# Nanobody mutations at the interface with a Hyphomicrobiales DUF3572 domain-containing protein

Target sequence: MTPEAAETLALEAISFIAGDEDLVAGLFDQTGMGVDELRDALGNADTVGQTLAGVLDYLLMNDEWVLNFAEQVNIAPEKVLSARVALPGGQHWGSI

Starting nanobody (VHH) sequence: EVQLVESGGGLVQPGGSLRLSCAASGYLVRYFDMGWYRQAPGKGREFVAAIEVLGTLIYADSVKGRFTISRDNSKNTVYLQMNSLRAEDTAVYYCAAPEPFNPDDFYWGQGTQVTVSS

Structure prediction before any mutation:
Amino acid sequence: MTPEAAETLALEAISFIAGDEDLVAGLFDQTGMGVDELRDALGNADTVGQTLAGVLDYLLMNDEWVLNFAEQVNIAPEKVLSARVALPGGQHWGSI
Amino acid sequence: EVQLVESGGGLVQPGGSLRLSCAASGYLVRYFDMGWYRQAPGKGREFVAAIEVLGTLIYADSVKGRFTISRDNSKNTVYLQMNSLRAEDTAVYYCAAPEPFNPDDFYWGQGTQVTVSS
Repeated sequence: MTPEAAETLALEAISFIAGDEDLVAGLFDQTGMGVDELRDALGNADTVGQTLAGVLDYLLMNDEWVLNFAEQVNIAPEKVLSARVALPGGQHWGSI
Repeated sequence: EVQLVESGGGLVQPGGSLRLSCAASGYLVRYFDMGWYRQAPGKGREFVAAIEVLGTLIYADSVKGRFTISRDNSKNTVYLQMNSLRAEDTAVYYCAAPEPFNPDDFYWGQGTQVTVSS
């Protein structure tokens, strides 16, 4: 999946989350963000990529969410992980 | 709620083997990189091993060739097979799962004690 297609899918995932009161509340509870903080992060070129990646990570925490999203946007559920892999960000493994 | 539960620790003689398990709930091990860390008394948490979502395995130099990380997606569980154990492997072992939006932060289990002693 191209980075551009992955970004498009992540934006669709935001719309999916925003359409469900419980999902949007869970996202804000988990991140400590509100609507304004999310909007600011998405509008900043330095943070948008990692924010989109975080949105997909949130969705990937639950199989039912992944399946419902994939059905809504008419894609194979495996494409959600493919999109996440195409976005920037990885783990830095080192002593803490 | 994310929960990581480590098990399989215990007392073992030098040269022995143990298999650690990390059972996850509220978190799907097949979608995320997963890791093991360890902490000896009075020290910080030391990286041990990781399995990346695409299957890449990463080991600390001190455990290469002795430890093997693996994952069973059907059981939502990550494993650490520890062979040829040494006294310096004595520590509490922790499973680590990345937090969404915070790539350098982890959910942690409560840990399982591994003691290697004569």

The site on the target combined a helical surface with a C-terminal tail. In the starting design, the nanobody's CDR1 lay against target D57 and L60 to D63, while CDR2 reached target L81 and V85. CDR3 placed P100 and F101 among the helices, near target L27, T31, V55 and Y58. The target's tail, notably W93 and I96, ran across nanobody Y37, F47, F106 and W108. Residues are numbered sequentially along each chain, without an antibody numbering scheme.

All structures were predicted, and effects on binding were computed from their interfaces rather than measured. Each candidate carried one nanobody mutation and was compared with the reference, the best design up to that point.

## CDR1 and CDR2 against the target helices

L28A, in CDR1, was expected to be a stronger binder than the starting design. The leucine had rested against target M61, N62 and D63, whereas the alanine formed a main-chain hydrogen bond with M61. Nanobody Y27 also came into contact with M61, although nanobody P103 lost its backbone hydrogen bond to target Q91. The smaller side chain may have let CDR1 settle closer to the target. This candidate became the reference.

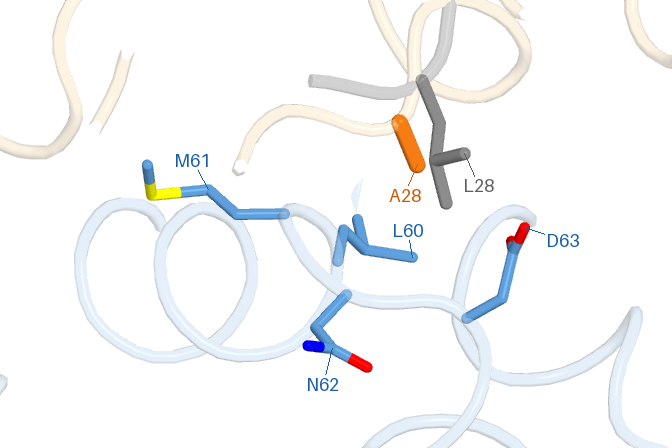
L28A beside target L60, M61, N62 and D63, with the old side chain in gray, the new one in orange and target residues in blue. In every panel, a dashed line is a polar contact in that particular model; the discussion ignores those that don't recur across predictions.

V53L, in CDR2, made the nanobody far less likely to bind, by the model. Both side chains touched target L81, and the bond between nanobody P103 and target Q91 returned, so the contacts did not account for the drop. The longer leucine may have fitted the space less well. Valine was retained.

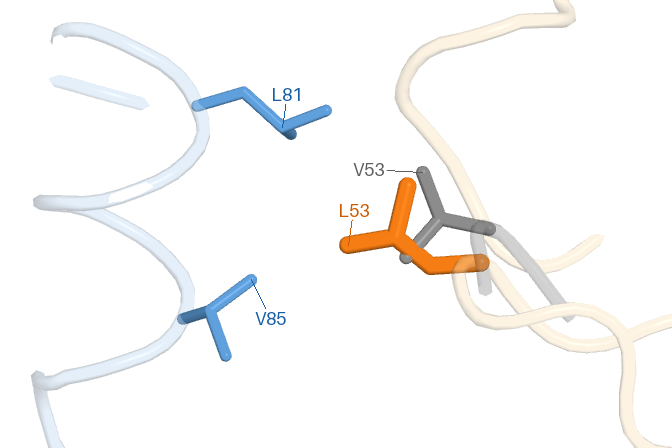
V53L with target L81 and V85.

The CDR1 mutation F32Y was expected to give a much weaker binder. The phenylalanine had sat against target D57, L60 and M61, but with tyrosine no reliable placement of the nanobody was found. Tyrosine adds only a hydroxyl at the tip of the ring, which suggested that there was little room for extra length.

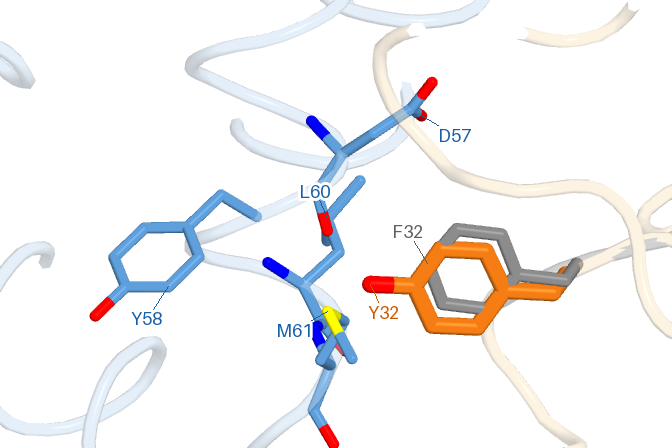
F32Y, overlaid on the earlier design's pose, with target D57, Y58, L60 and M61.

With Y27Q, also in CDR1, binding became far less likely in the model. The tyrosine had lain against target M61, and the glutamine variant yielded no trustworthy complex. Methionine sits well against aromatic rings, and a flexible polar amide was probably a poor substitute.

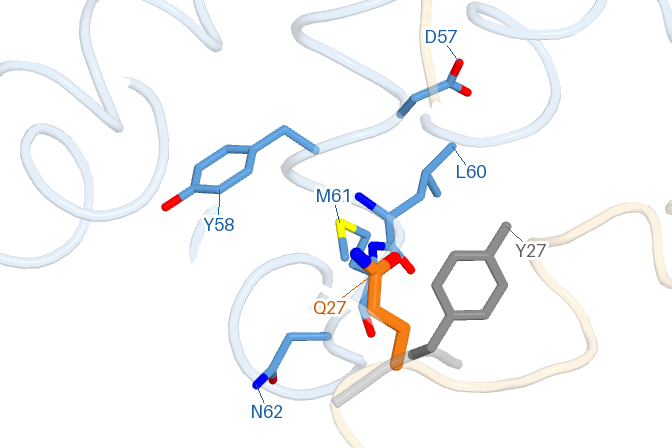
Y27Q, overlaid on the earlier design's pose, with target D57, Y58, L60, M61 and N62.

A much weaker binder was also expected from Y31F in CDR1. The tyrosine had contacted target L60, V66 and L81, and the phenylalanine kept L60 and L81 but not V66. Nanobody P103 and F106 gained contacts with target Q91. These modest shifts did not explain so large a loss, although a wholly nonpolar ring may have been ill suited to a position near target D63.

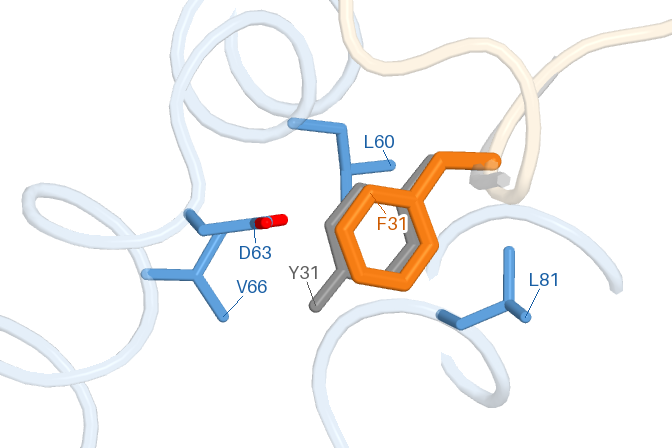
Y31F among target L60, D63, V66 and L81.

## CDR3 and CDR1 around target M61

Y107F, in CDR3, left the nanobody about as likely to bind as the reference, by the model. Removing the hydroxyl cost a hydrogen bond to target Q30, but the ring stayed against target M61. The hydrogen bond therefore appeared dispensable. With no gain, the mutation was not adopted.

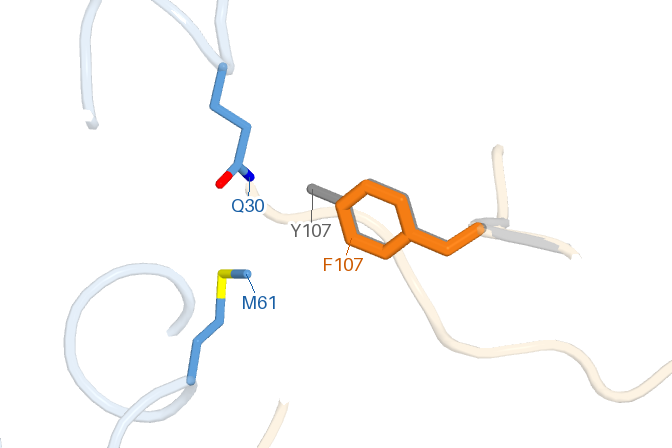
Y107F next to target Q30 and M61.

Y107Q was expected to be a far weaker binder. The tyrosine had engaged target Q30 and M61, whereas the glutamine variant could not be positioned on the target with confidence. Glutamine can form hydrogen bonds but offers no broad nonpolar face, so the comparison with phenylalanine pointed to the ring as the useful feature.

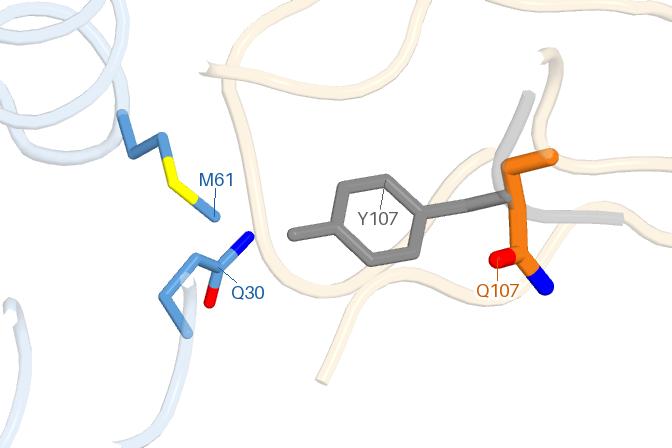
Y107Q next to target Q30 and M61.

F32H, in CDR1, was more likely to bind than the reference, by the model. Histidine gave up the phenylalanine's contact with target M61, stayed against D57 and L60, and added a hydrogen bond to the L60 backbone. Nanobody F101 also reached target L38, and nanobody P103 regained its bond to target Q91. A compact ring with a polar nitrogen seemed to suit a spot where the longer tyrosine had fared badly. L28A/F32H became the reference.

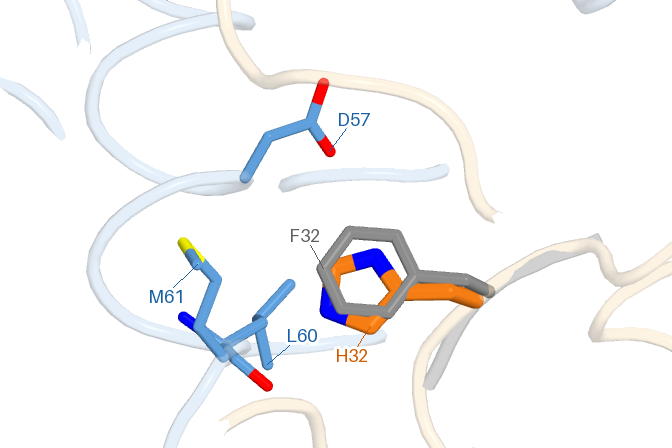
F32H with target D57, L60 and M61.

## The target tail and the surface around target T31

D33N, in CDR1, was expected to be neither a stronger nor a weaker binder. The aspartate had touched target Q91 and W93, and the asparagine remained against W93 while hydrogen bonding to Q91. Nanobody E52 gained a hydrogen bond to W93, but nanobody Y31 lost contact with target D63 and V66. The gains and losses may have cancelled, and the negative charge did not appear essential. The reference was unchanged.

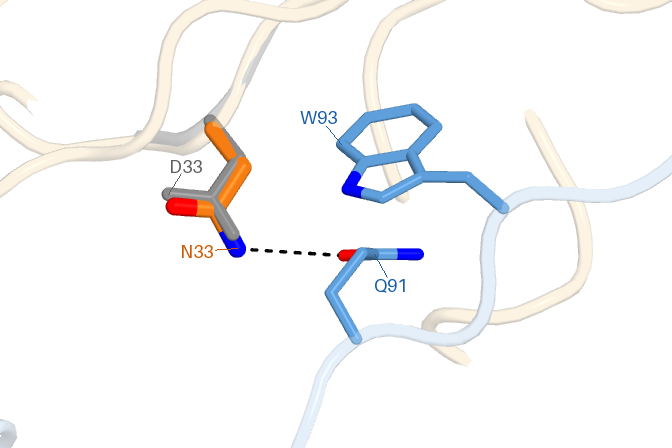
D33N beside target Q91 and W93.

The CDR3 mutation E99I produced a candidate expected to be a stronger binder. The glutamate had made no consistent contact with the target. Isoleucine rested against target T31, and nanobody N102 gained a hydrogen bond to the backbone of that residue. Threonine's methyl group offers a small nonpolar surface, which plausibly suited a branched hydrocarbon better than a carboxylate. L28A/F32H/E99I became the reference.

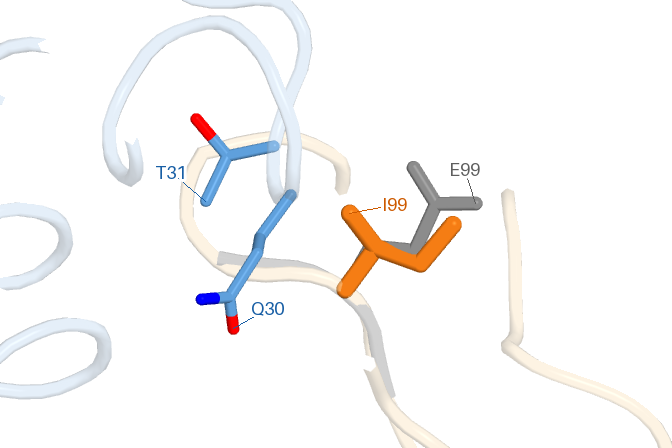
E99I beside target Q30 and T31.

F106L, further along CDR3, was less likely to bind, by the model. The phenylalanine had lain against target W93 and I96, whereas leucine only grazed Q91 and W93. Nanobody D33, I58 and P98 made new contacts with W93, but the framework lost hydrogen bonds from Y37 to target G94 and from R45 to target I96. Nanobody I99 also left target T31. The smaller side chain seemed to support the end of the tail less well.

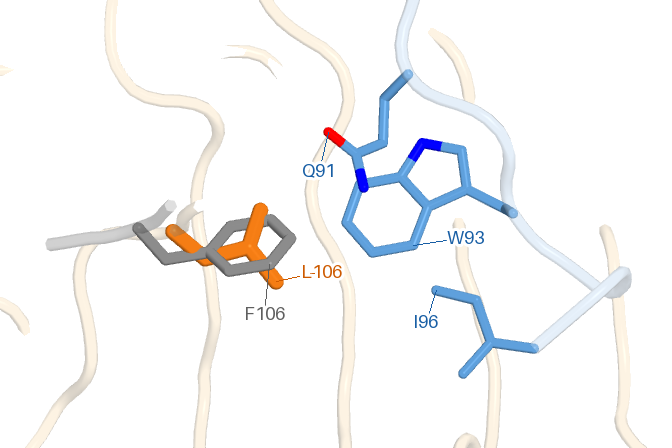
F106L with target Q91, W93 and I96.

## Contacts across the three CDRs

For L54I, in CDR2, the model gave about the same likelihood of binding as for the reference. Isoleucine touched target V85 just as leucine had, while the hydrogen bond from nanobody N102 to target T31 was lost. The branching of this side chain appeared to matter little, and leucine was kept.

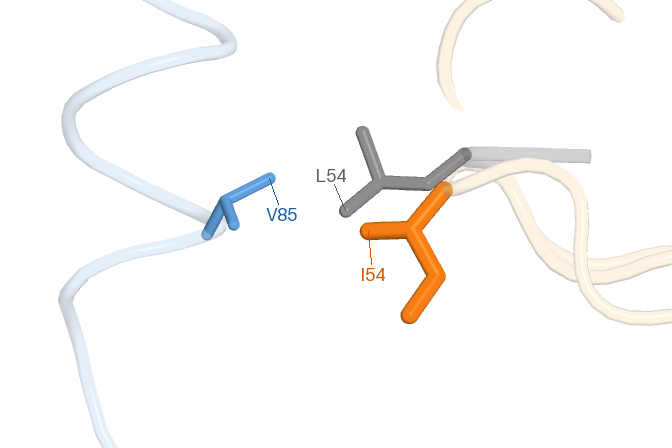
L54I against target V85.

P103V, in CDR3, was expected to be a binder of similar strength to the reference. The proline had only brushed target G90, Q91 and H92. Valine, which unlike proline has a backbone NH, lay against H92 and formed a main-chain hydrogen bond with it. The backbones of nanobody N102 and D105 bonded to target Q91, but N102 lost its bond to target T31. The added polar contacts brought no net benefit, and the mutation was not carried forward.

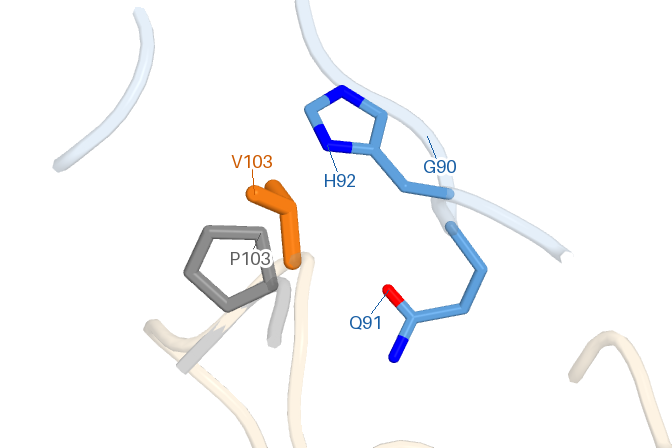
P103V alongside target G90, Q91 and H92.

Y31D, in CDR1, made binding no more or less likely in the model. The tyrosine had contacted target L60, D63 and L81. Aspartate kept only L60 and brought its negative charge near that of D63. Nanobody H32 shifted its hydrogen bond from the backbone of target L60 to that of D57, and leaned on M61 instead of D57. This rearrangement may have compensated, but the contacts did not show why aspartate was tolerated when phenylalanine, in an earlier reference, was not. Tyrosine was retained.

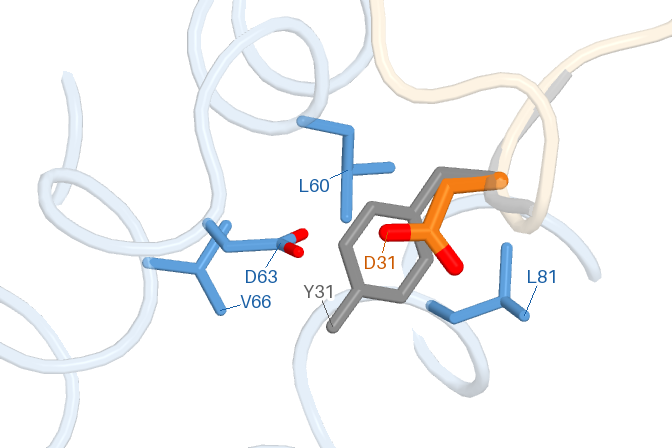
Y31D among target L60, D63, V66 and L81.

A weaker binder was expected from F106M in CDR3. Methionine touched target Q91 and W93 but lacked the phenylalanine's contact with I96, and nanobody N102 lost its bond to target T31. A flexible nonpolar chain apparently could not bridge W93 and I96 as the flat ring had.

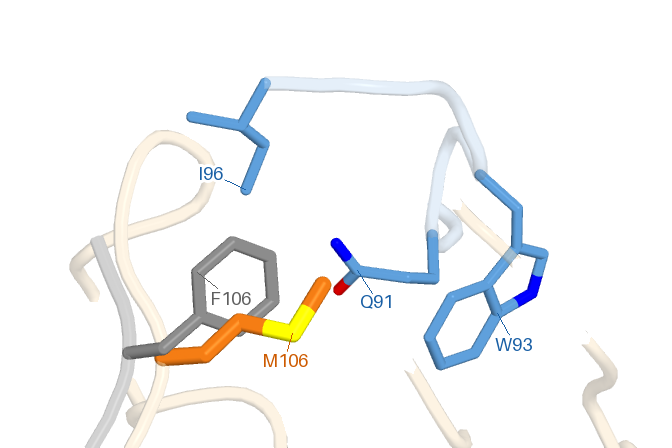
F106M with target Q91, W93 and I96.

At the neighbouring position, Y107I made the nanobody less likely to bind, by the model. The tyrosine had covered target Q30 and M61 and hydrogen bonded to the Q30 backbone, whereas isoleucine found no lasting partner. Nanobody I99 and N102 both lost their hold on target T31. Together with the phenylalanine and glutamine results, this suggested that the position needed the reach and shape of a ring as well as nonpolar character.

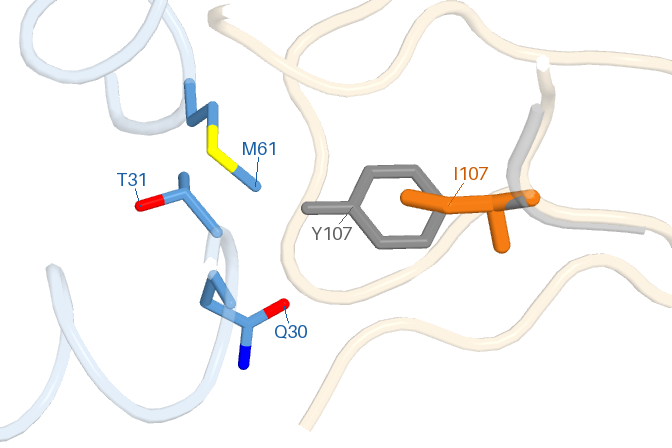
Y107I near target Q30, T31 and M61.

F106I, in CDR3, was expected to be a weaker binder than the reference. Isoleucine lost the ring's contacts with target W93 and I96 and made only glancing contact with Q91. Nanobody P98 gained a contact with W93, but the main-chain bond between nanobody R45 and target I96 disappeared. Like leucine and methionine, isoleucine did not reach I96, a likely common cause of the losses.

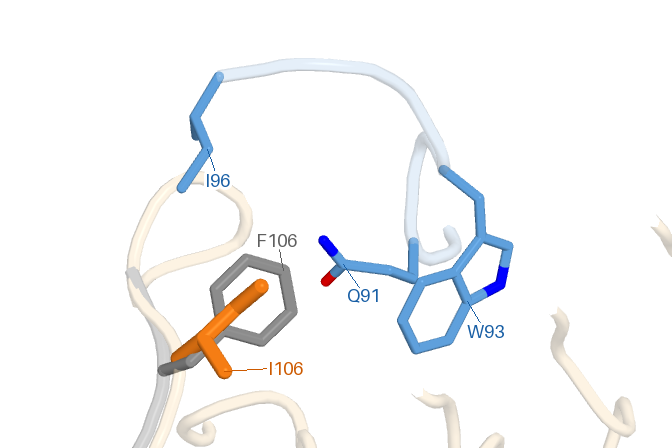
F106I with target Q91, W93 and I96.

No appreciable change in the modelled likelihood of binding followed L54Q in CDR2. Glutamine lay against target V85 as leucine had, and the other contacts were unchanged. Tolerance of both isoleucine and a polar amide suggested a permissive, perhaps partly exposed position. The reference was kept.

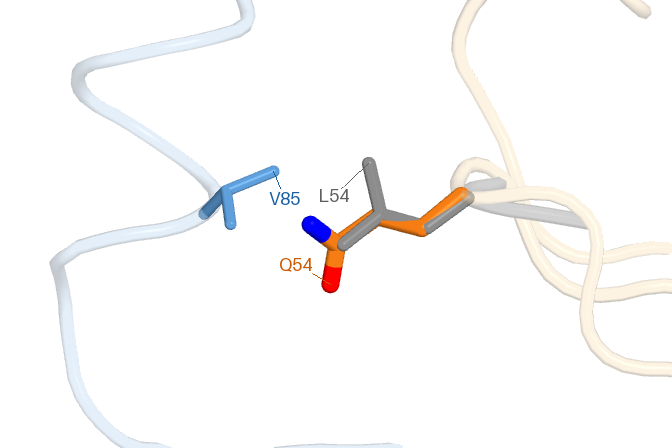
L54Q against target V85.

Y27I, in CDR1, gave a candidate less likely to bind, by the model. Isoleucine only skimmed target M61, against which the tyrosine had rested, although nanobody H32 picked up a contact with that residue. As with glutamine, the result suggested that a smaller, non-aromatic side chain covered the methionine poorly. The mutation was not adopted.

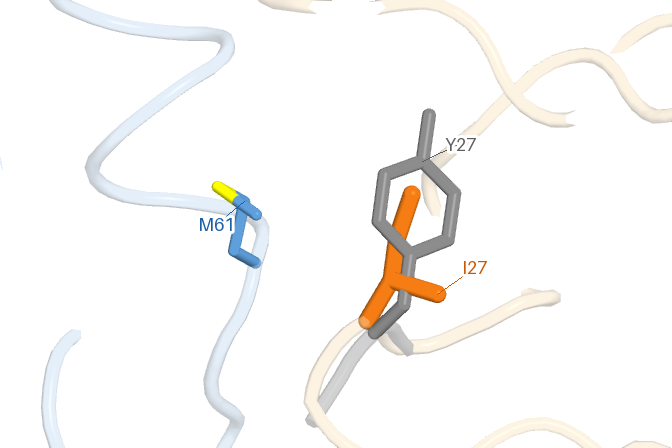
Y27I beside target M61.

## The resulting design and the target's preferences

The best design was L28A/F32H/E99I. It was expected to be a much stronger binder than the starting nanobody, and its interface was predicted with confidence.

Final nanobody sequence: EVQLVESGGGLVQPGGSLRLSCAASGYAVRYHDMGWYRQAPGKGREFVAAIEVLGTLIYADSVKGRFTISRDNSKNTVYLQMNSLRAEDTAVYYCAAPIPFNPDDFYWGQGTQVTVSS

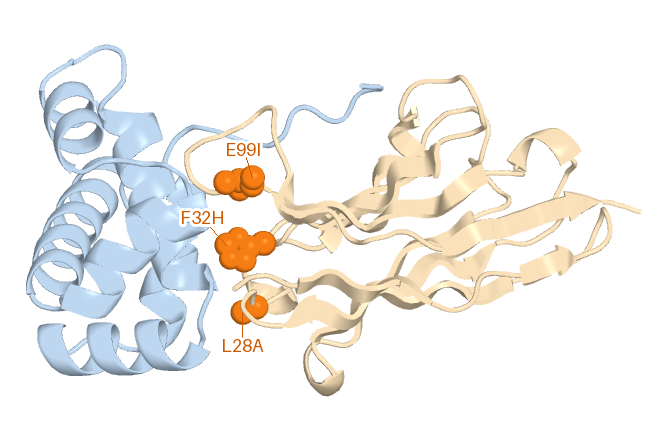
The whole final complex, with the target in pale blue, the nanobody in pale orange and side chains that differ from the start as orange spheres.

On the target's helices, the predictions favored aromatic rings at nanobody positions 27 and 107, both against target M61, with tyrosine or phenylalanine serving at 107. They also favored a small residue at nanobody 28, where the backbone could bond to M61, histidine at 32 against target D57 and L60, and nonpolar isoleucine at 99 against target T31. Nanobody P100 and F101 remained seated among the helices but were not mutated.

At the target's tail, the predictions favored phenylalanine at nanobody 106, spanning target W93 and I96. Nanobody Y37, R45, F47 and W108 lined the same tail, though their individual importance was untested. Nanobody positions 33, 54 and 103 accepted the replacements tried without a predicted gain.

The changes to avoid, according to the predictions, were non-aromatic side chains at nanobody 27, 106 and 107, longer ones at 32 and 53, and phenylalanine at 31. Extra hydrogen bonds did not by themselves make a design better, and the predictions more consistently favored preserving aromatic cover over target M61, W93 and I96.